The target is a thioesterase from a Bacteroidota bacterium.

Target sequence: MISSETQIRVLYAHTDTMGVVSNVRYLEYFEAGRNELLRKIGFPYPEMEKENIALPVIEANIKYISTAKYDDIITIKSEIKDKPTVKIKIFYELSVDKKIITTGYTIHSFINLSTFKPSRPPQRLLNLIKDKT

Starting minibinder: GEYEINIRLRFRGDDKKKAKKARKKFRKDLKELLKKSSKKGKKFEKIFKEIEKLAKKHGMYIVGMTIKEH

Computed backbone of the complex, before any changes:
Amino acid sequence: MISSETQIRVLYAHTDTMGVVSNVRYLEYFEAGRNELLRKIGFPYPEMEKENIALPVIEANIKYISTAKYDDIITIKSEIKDKPTVKIKIFYELSVDKKIITTGYTIHSFINLSTFKPSRPPQRLLNLIKDKT
Amino acid sequence: GEYEINIRLRFRGDDKKKAKKARKKFRKDLKELLKKSSKKGKKFEKIFKEIEKLAKKHGMYIVGMTIKEH
Repeated sequence: MISSETQIRVLYAHTDTMGVVSNVRYLEYFEAGRNELLRKIGFPYPEMEKENIALPVIEANIKYISTAKYDDIITIKSEIKDKPTVKIKIFYELSVDKKIITTGYTIHSFINLSTFKPSRPPQRLLNLIKDKT
Repeated sequence: GEYEINIRLRFRGDDKKKAKKARKKFRKDLKELLKKSSKKGKKFEKIFKEIEKLAKKHGMYIVGMTIKEH
């Protein structure tokens, strides 16, 4: 349906004593990709918050294929493949030099901040995704 | 909330007896870790980090993980 790409250069702070990216950092890389995808769609997190919509993570999946190290450039491809319902699933594919190093997904609920109950995807979001597809 | 966690692990050494012992100890320690995490409502990133530390402690590394909150 819609995808985006962004890049992050690996810093020393991202790595362990062996000079490779710590596994937990990949969740942060997923977040960076997700933020850029929502921006490309035209409905970034600050605008969702103005409309009392939160997007908490309810499931995360990561598959580690190979490592990244200091000064590598990680390309983060983020994608929505399925029309959102009360949940939105975002797929991630991370690569270094066009070789895939990590894949995964996150699933988020749509939460109305006034009621703290699950809600349908905002119609604005659905329209924006449709327009970009 | 309650968490469902699926972890794919590999043992760093070649000794099958040591790998079996390490997995058994890891499973015991993981149950205790998840008990504490469930009571405190910890975030995915913190649970993930603690599981990674536990795997390293027992000579293992994570090749895949799924964390789901109910």

All the structures and binding outcomes described here are computed predictions, not measurements.

We begin with I67L, in the binder's second strand, where the isoleucine makes a backbone hydrogen bond with the target's A60. The substitution is predicted to be advantageous, and this design becomes the current lead. Leucine keeps the same bond, while the binder's E45 comes close to a like charge, the target's E28. Neither observation explains the gain; perhaps leucine's shape simply fits better here.

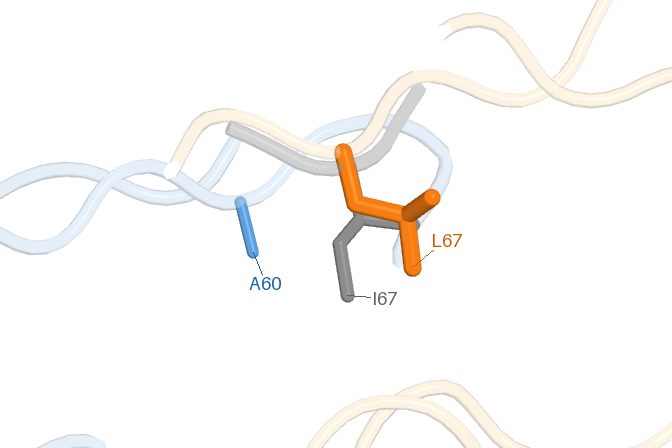
I67L beside the target's A60, with the old side chain in gray, the new one in orange and the target in blue. The close-ups each come from a single predicted structure, whose polar contacts are dashed; the text counts only contacts that most of the models share.

Now we move to the binder's second helix for E45H. The glutamate rests against the target's L27, near the negative charge of E28. Histidine is predicted to be tolerated, with no real gain, so the current lead stands. The new side chain only grazes the target's V24 and L27. Any relief from charge repulsion may be offset by looser packing.

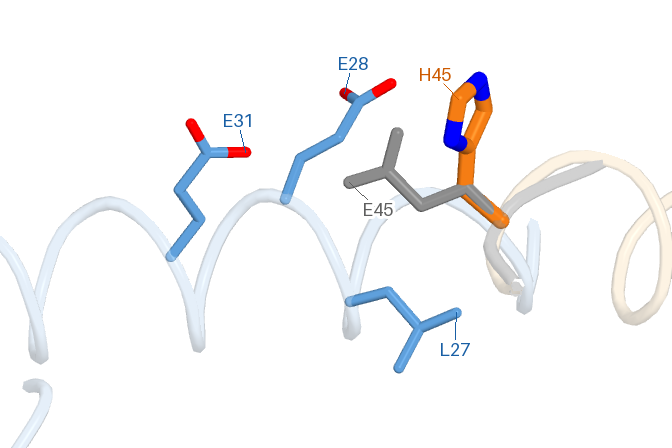
E45H with the target's L27, E28 and E31.

Next door is F44R. This binder phenylalanine lies across the target's V57, I58, E59 and A60. The substitution is computed to be strongly unfavorable, and it is dropped. Arginine touches V57 and hydrogen bonds to its backbone but leaves the rest of that stretch, and the binder's F48 loses contact with the target's A60. A charged side chain probably suits this largely nonpolar patch poorly.

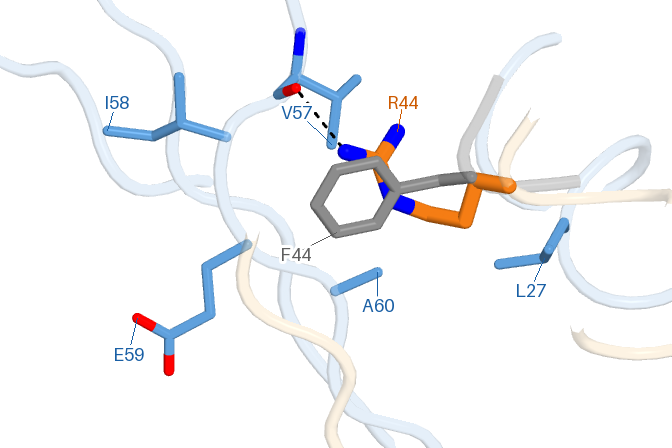
F44R with the target's L27 and V57 through A60.

The next round pairs T66L with L67H in the binder's second strand. T66 touches the target's E59 and N61 and hydrogen bonds to N61, while L67 pairs with the backbone of A60. Together they are expected to hurt, and neither is kept. L66 retains the packing but loses the hydrogen bond, and H67 keeps the backbone pairing. The binder's helix also seems to shift: F44 leaves the target's V57 through E59, while E45 and F48 gain contacts around the target's V24. Either substitution could be responsible.

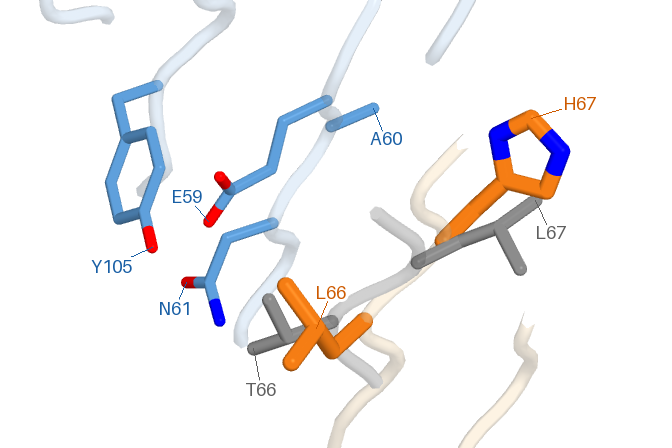
T66L and L67H with the target's E59, A60, N61 and Y105.

Back on the helix, F48V replaces a binder ring that touches the target's L27, A60 and I62. The smaller residue is predicted to be tolerated, leaving the current lead unchanged. Valine sits against the target's N23, V24 and L27. The binder's E45 moves away from the target's E28, but its E52 approaches another like charge, the target's D16. Apparently position 48 does not need an aromatic ring.

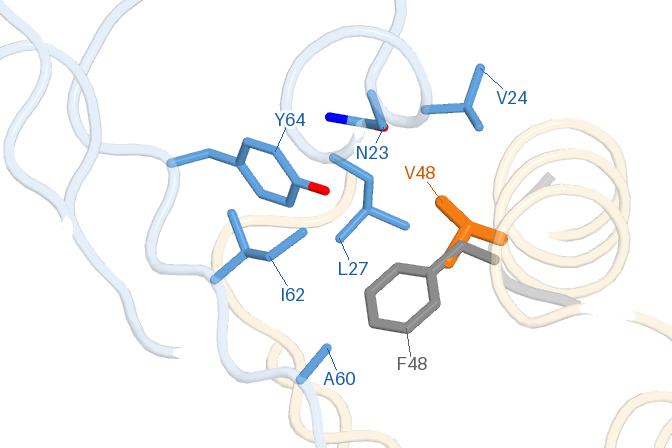
F48V among the target's N23, V24, L27, A60, I62 and Y64.

What about K68H? This lysine, in the binder's second strand, leans on the target's E59. The substitution is computed to be neutral, and lysine stays. Histidine holds the contact and adds a hydrogen bond to E59, which may be worth little if it merely replaces bonds to water.

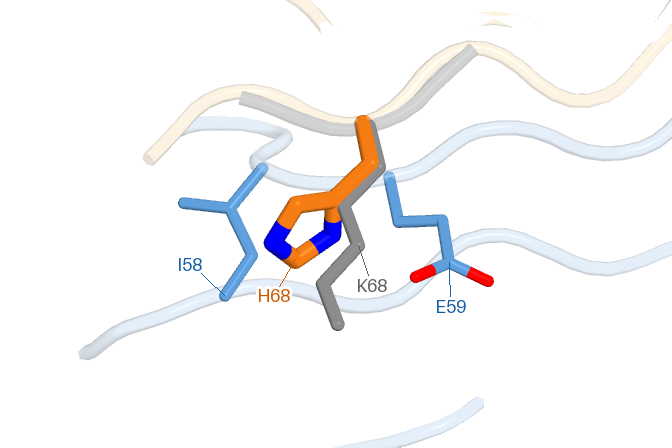
K68H beside the target's I58 and E59.

On the same strand we come to M65R, where the methionine's backbone hydrogen bonds to that of the target's I62. This one is predicted to be severely damaging and is discarded. The binder can no longer be placed reliably on the target, so there are no new contacts to read. One plausible cause is the cost of forcing a charge into nonpolar surroundings where the strands meet.

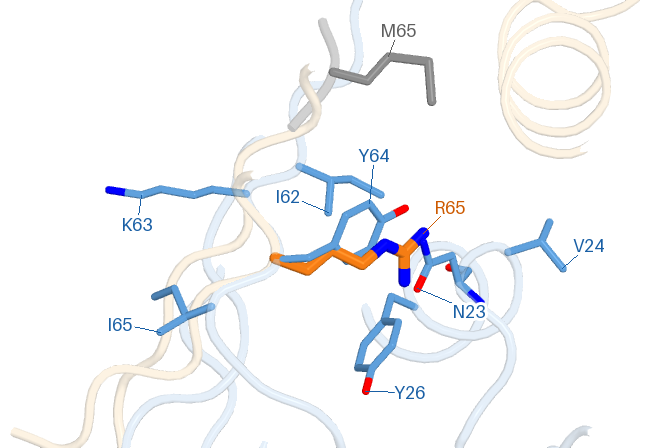
M65R laid onto the earlier design's pose, near the target's N23, V24, Y26 and I62 through I65.

E45R reverses a charge on the binder's helix, where the glutamate touches the target's L27 and sits near E28. The reversal is expected to make little difference, and it is not carried forward. Arginine does lie against E28 and form a salt bridge with it. Such pairs often repay little more than the cost of shedding water and ordering a long side chain, which may be the case here.

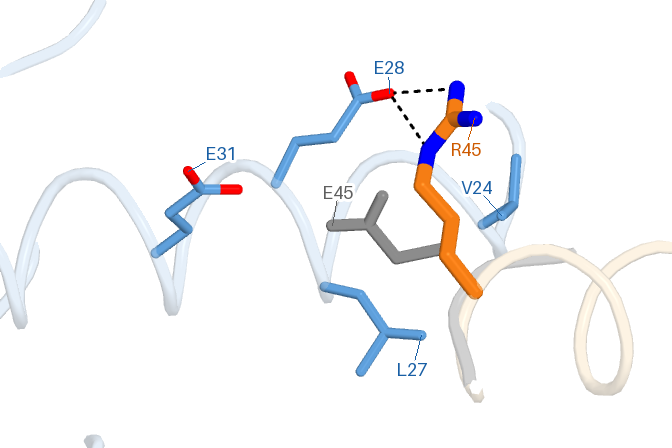
E45R with the target's V24, L27, E28 and E31.

Now F44V and E52D arrive together on the binder's helix. F44 covers the target's V57 through A60, and E52 touches the target's N23. The pair is computed to be favorable, and both enter the current lead. V44 keeps contact with V57 and I58, while D52 hydrogen bonds to N23 and touches the target's V24. The binder's E45 also leaves the target's E28, settling against V57 and forming a salt bridge with R34. Shorter side chains may let the helix seat better, though we cannot divide the credit between them.

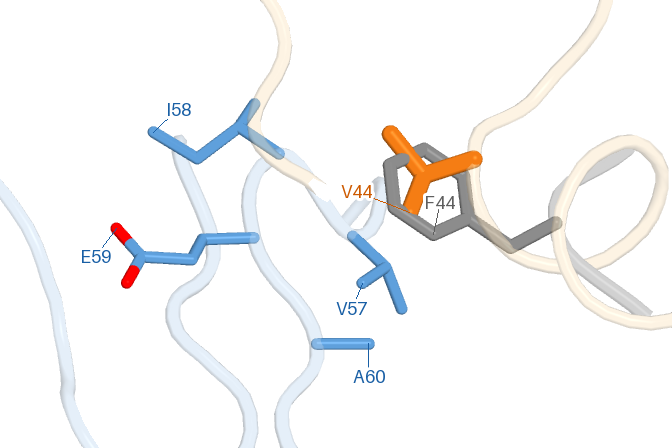
F44V beside the target's V57, I58, E59 and A60.

With M65I we return to the binder residue that pairs with the backbone of the target's I62. Isoleucine is predicted to be tolerated, and the current lead keeps methionine. The backbone bond is preserved, suggesting that another nonpolar side chain of similar size can do the same job.

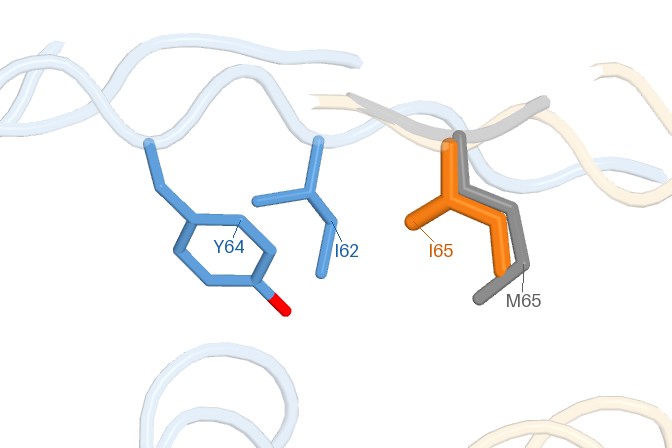
M65I with the target's I62 and Y64.

The following round combines E45Q and L67Q. The binder's E45 has its salt bridge to the target's R34 and touches V57, and L67 pairs with the target's A60. The combination is expected to hurt badly and is set aside. Q45 turns to the target's V24, giving up the bridge, while Q67 keeps its backbone bond and touches A60. The binder's V44 loses the target's V57 and I58, and F48 trades L27 for N23 and V24. A new salt bridge from the binder's K56 to the target's D16 does not rescue it. Lost charge at 45, added polarity at 67, or both may unseat the helix.

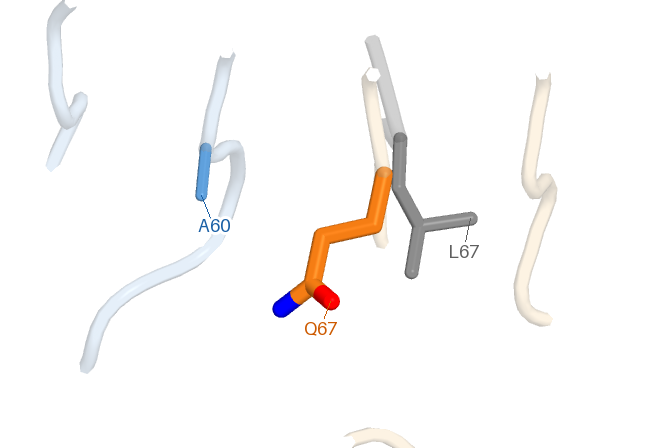
L67Q beside the target's A60.

Next comes F48M, at the binder's helical position that touches the target's L27, A60 and I62. Methionine is expected to help, and it joins the current lead. It stays against L27 and A60 but no longer contacts I62, so added contact does not explain the gain. A flexible nonpolar chain may fit between the target's helix and strand more comfortably than a rigid ring, while reaching farther than valine.

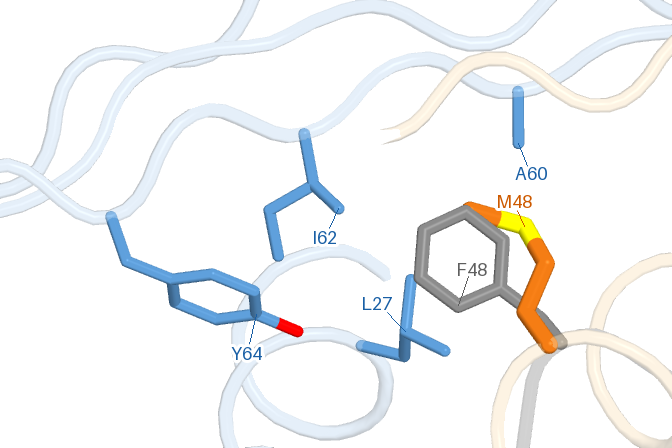
F48M among the target's L27, A60, I62 and Y64.

E45L and D52L then replace acidic residues on the binder's helix. E45 engages the target's R34 and V57, and D52 hydrogen bonds to the target's N23 and touches V24. This pair is computed to be highly unfavorable, so both acids stay. L45 finds no lasting contact with the target, and L52 touches N23 without a hydrogen bond. The bridge from the binder's K56 to the target's D16 appears again. The lost polar interactions are a likely cause, although the round does not separate them.

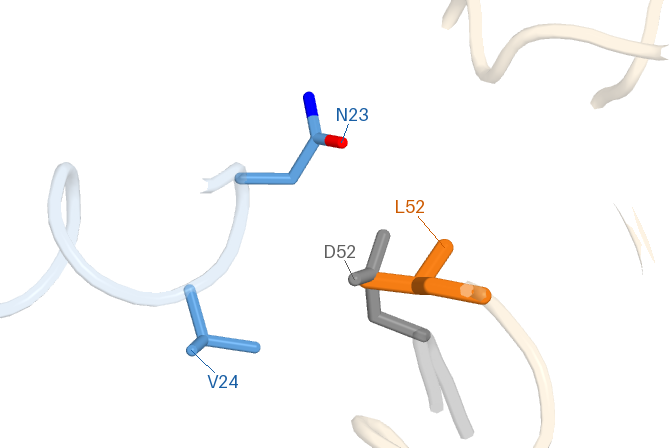
D52L with the target's N23 and V24.

In the binder's second strand, V63I alters a residue whose backbone hydrogen bonds to the target's Y64. The prediction is that it is tolerated, and valine remains in the current lead. Isoleucine makes the same bond, and its extra carbon seems to find nothing useful to touch.

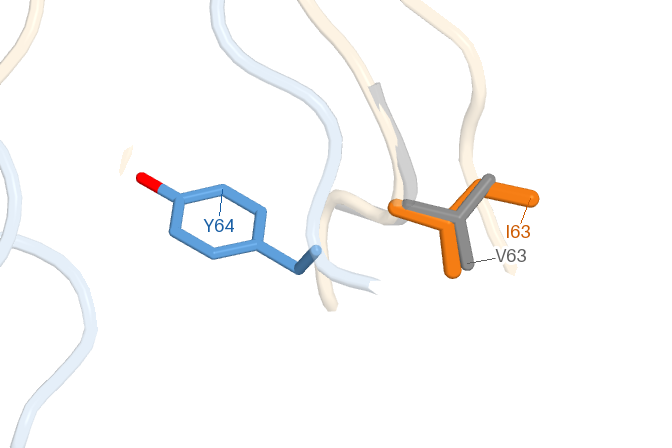
V63I beside the target's Y64.

M65F puts a ring on the binder position paired with the target's I62. It is predicted to be damaging and is not kept. The backbone bond survives, so the contacts do not account for the loss. Since isoleucine is tolerated here, phenylalanine may be too bulky or too rigid for the space.

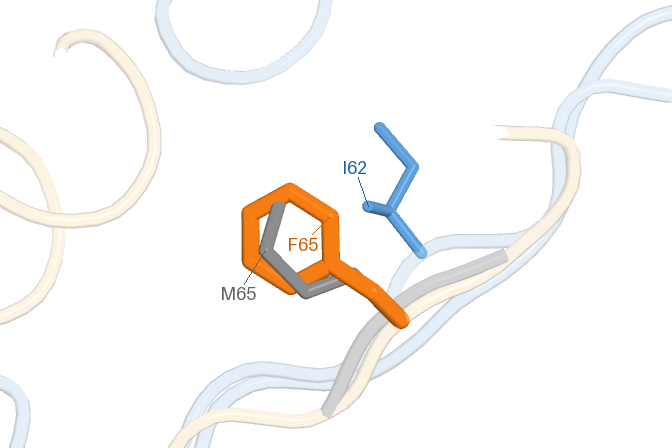
M65F beside the target's I62.

Now consider M48K, where the binder's methionine nestles against the target's L27 and A60. Lysine is expected to hurt a great deal, and the current lead is unchanged. No dependable bound arrangement emerges for this variant. Lysine is long and flexible like methionine, so its charge is the likely problem at a site that accepts nonpolar residues of quite different shapes.

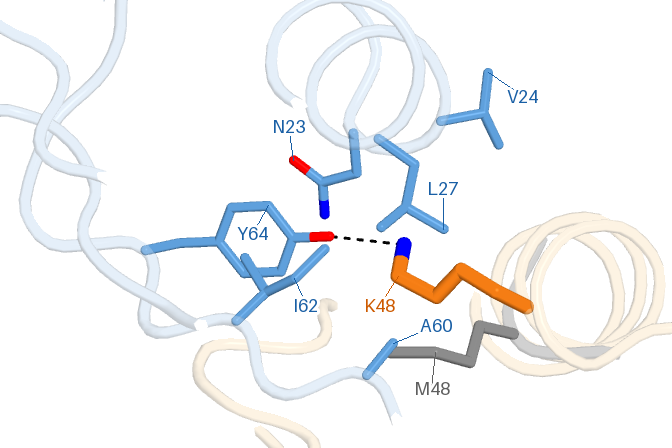
M48K laid onto the earlier design's pose, among the target's N23, V24, L27, A60, I62 and Y64.

M65V and L67N come together in the binder's strand, at residues that pair with the backbones of the target's I62 and A60, respectively. The result is computed to be very unfavorable, and both are dropped. Here too the binder's placement is uncertain. Valine may fill too little space, or asparagine may be too polar and too poor a strand former, but neither is tested alone.

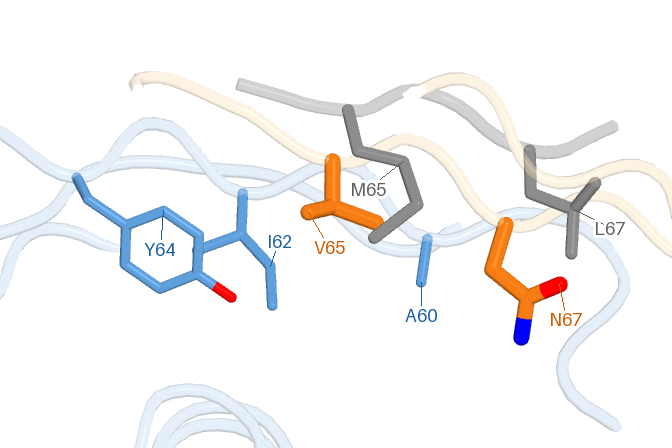
M65V and L67N with the target's A60, I62 and Y64.

G64E adds a side chain to the same binder strand, where glycine only brushes the target's I62 and K63. The substitution is predicted to be advantageous and is taken into the current lead. Glutamate hydrogen bonds to the target's N61 and lies against K63, and the binder's M65 now packs against the target's I62. These contacts probably contribute, and replacing a flexible glycine may also steady the strand.

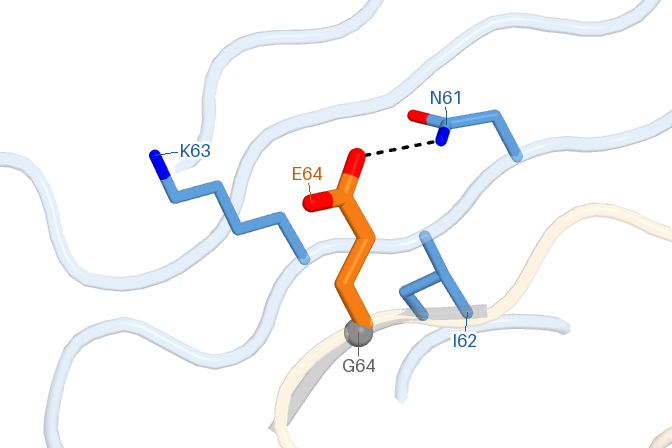
G64E with the target's N61, I62 and K63.

That design is the best overall. It carries F44V, F48M, E52D, G64E and I67L, and is predicted to be far more favorable than the starting minibinder, with a confidently modelled interface.

Final sequence: GEYEINIRLRFRGDDKKKAKKARKKFRKDLKELLKKSSKKGKKVEKIMKEIDKLAKKHGMYIVEMTLKEH

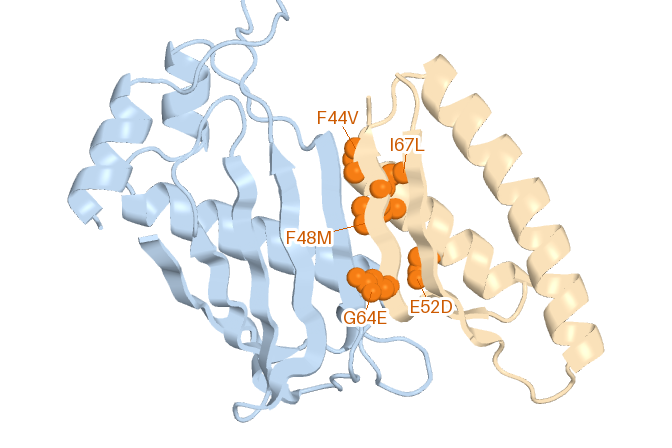
The whole final complex, with the target in pale blue, the binder in pale orange and the side chains that differ from the start as orange spheres.

So what does this target want from a binder? The predictions favor a strand laid along the target's own, with a helix packed beside it. The backbones of binder residues 63, 65, 67 and 69 pair with the target's Y64, I62, A60 and I58, respectively. Side chains matter even where that pairing is unchanged: the predictions favor methionine or isoleucine at binder position 65 and leucine at 67. Glutamate is preferred to glycine at 64, where it joins the binder's T66 in hydrogen bonding to the target's N61. Binder positions 63 and 68 accept the alternatives tried.

On the binder's helix, the predictions favor nonpolar residues at 44, against the target's V57 and I58, and at 48, where methionine does best against the target's L27 and A60. Valine at 44 is favored in combination with aspartate at 52, which hydrogen bonds to the target's N23. Binder position 45 is permissive before that pair is introduced; afterward its glutamate bridges to the target's R34 and seems worth keeping.

The clearest things to avoid, by these predictions, are a positive charge at binder positions 44, 48 or 65, and phenylalanine at 65. Polar residues at 67, and leucines in place of the polar contacts at 45, 52 and 66, also look risky, though that evidence comes only from paired substitutions.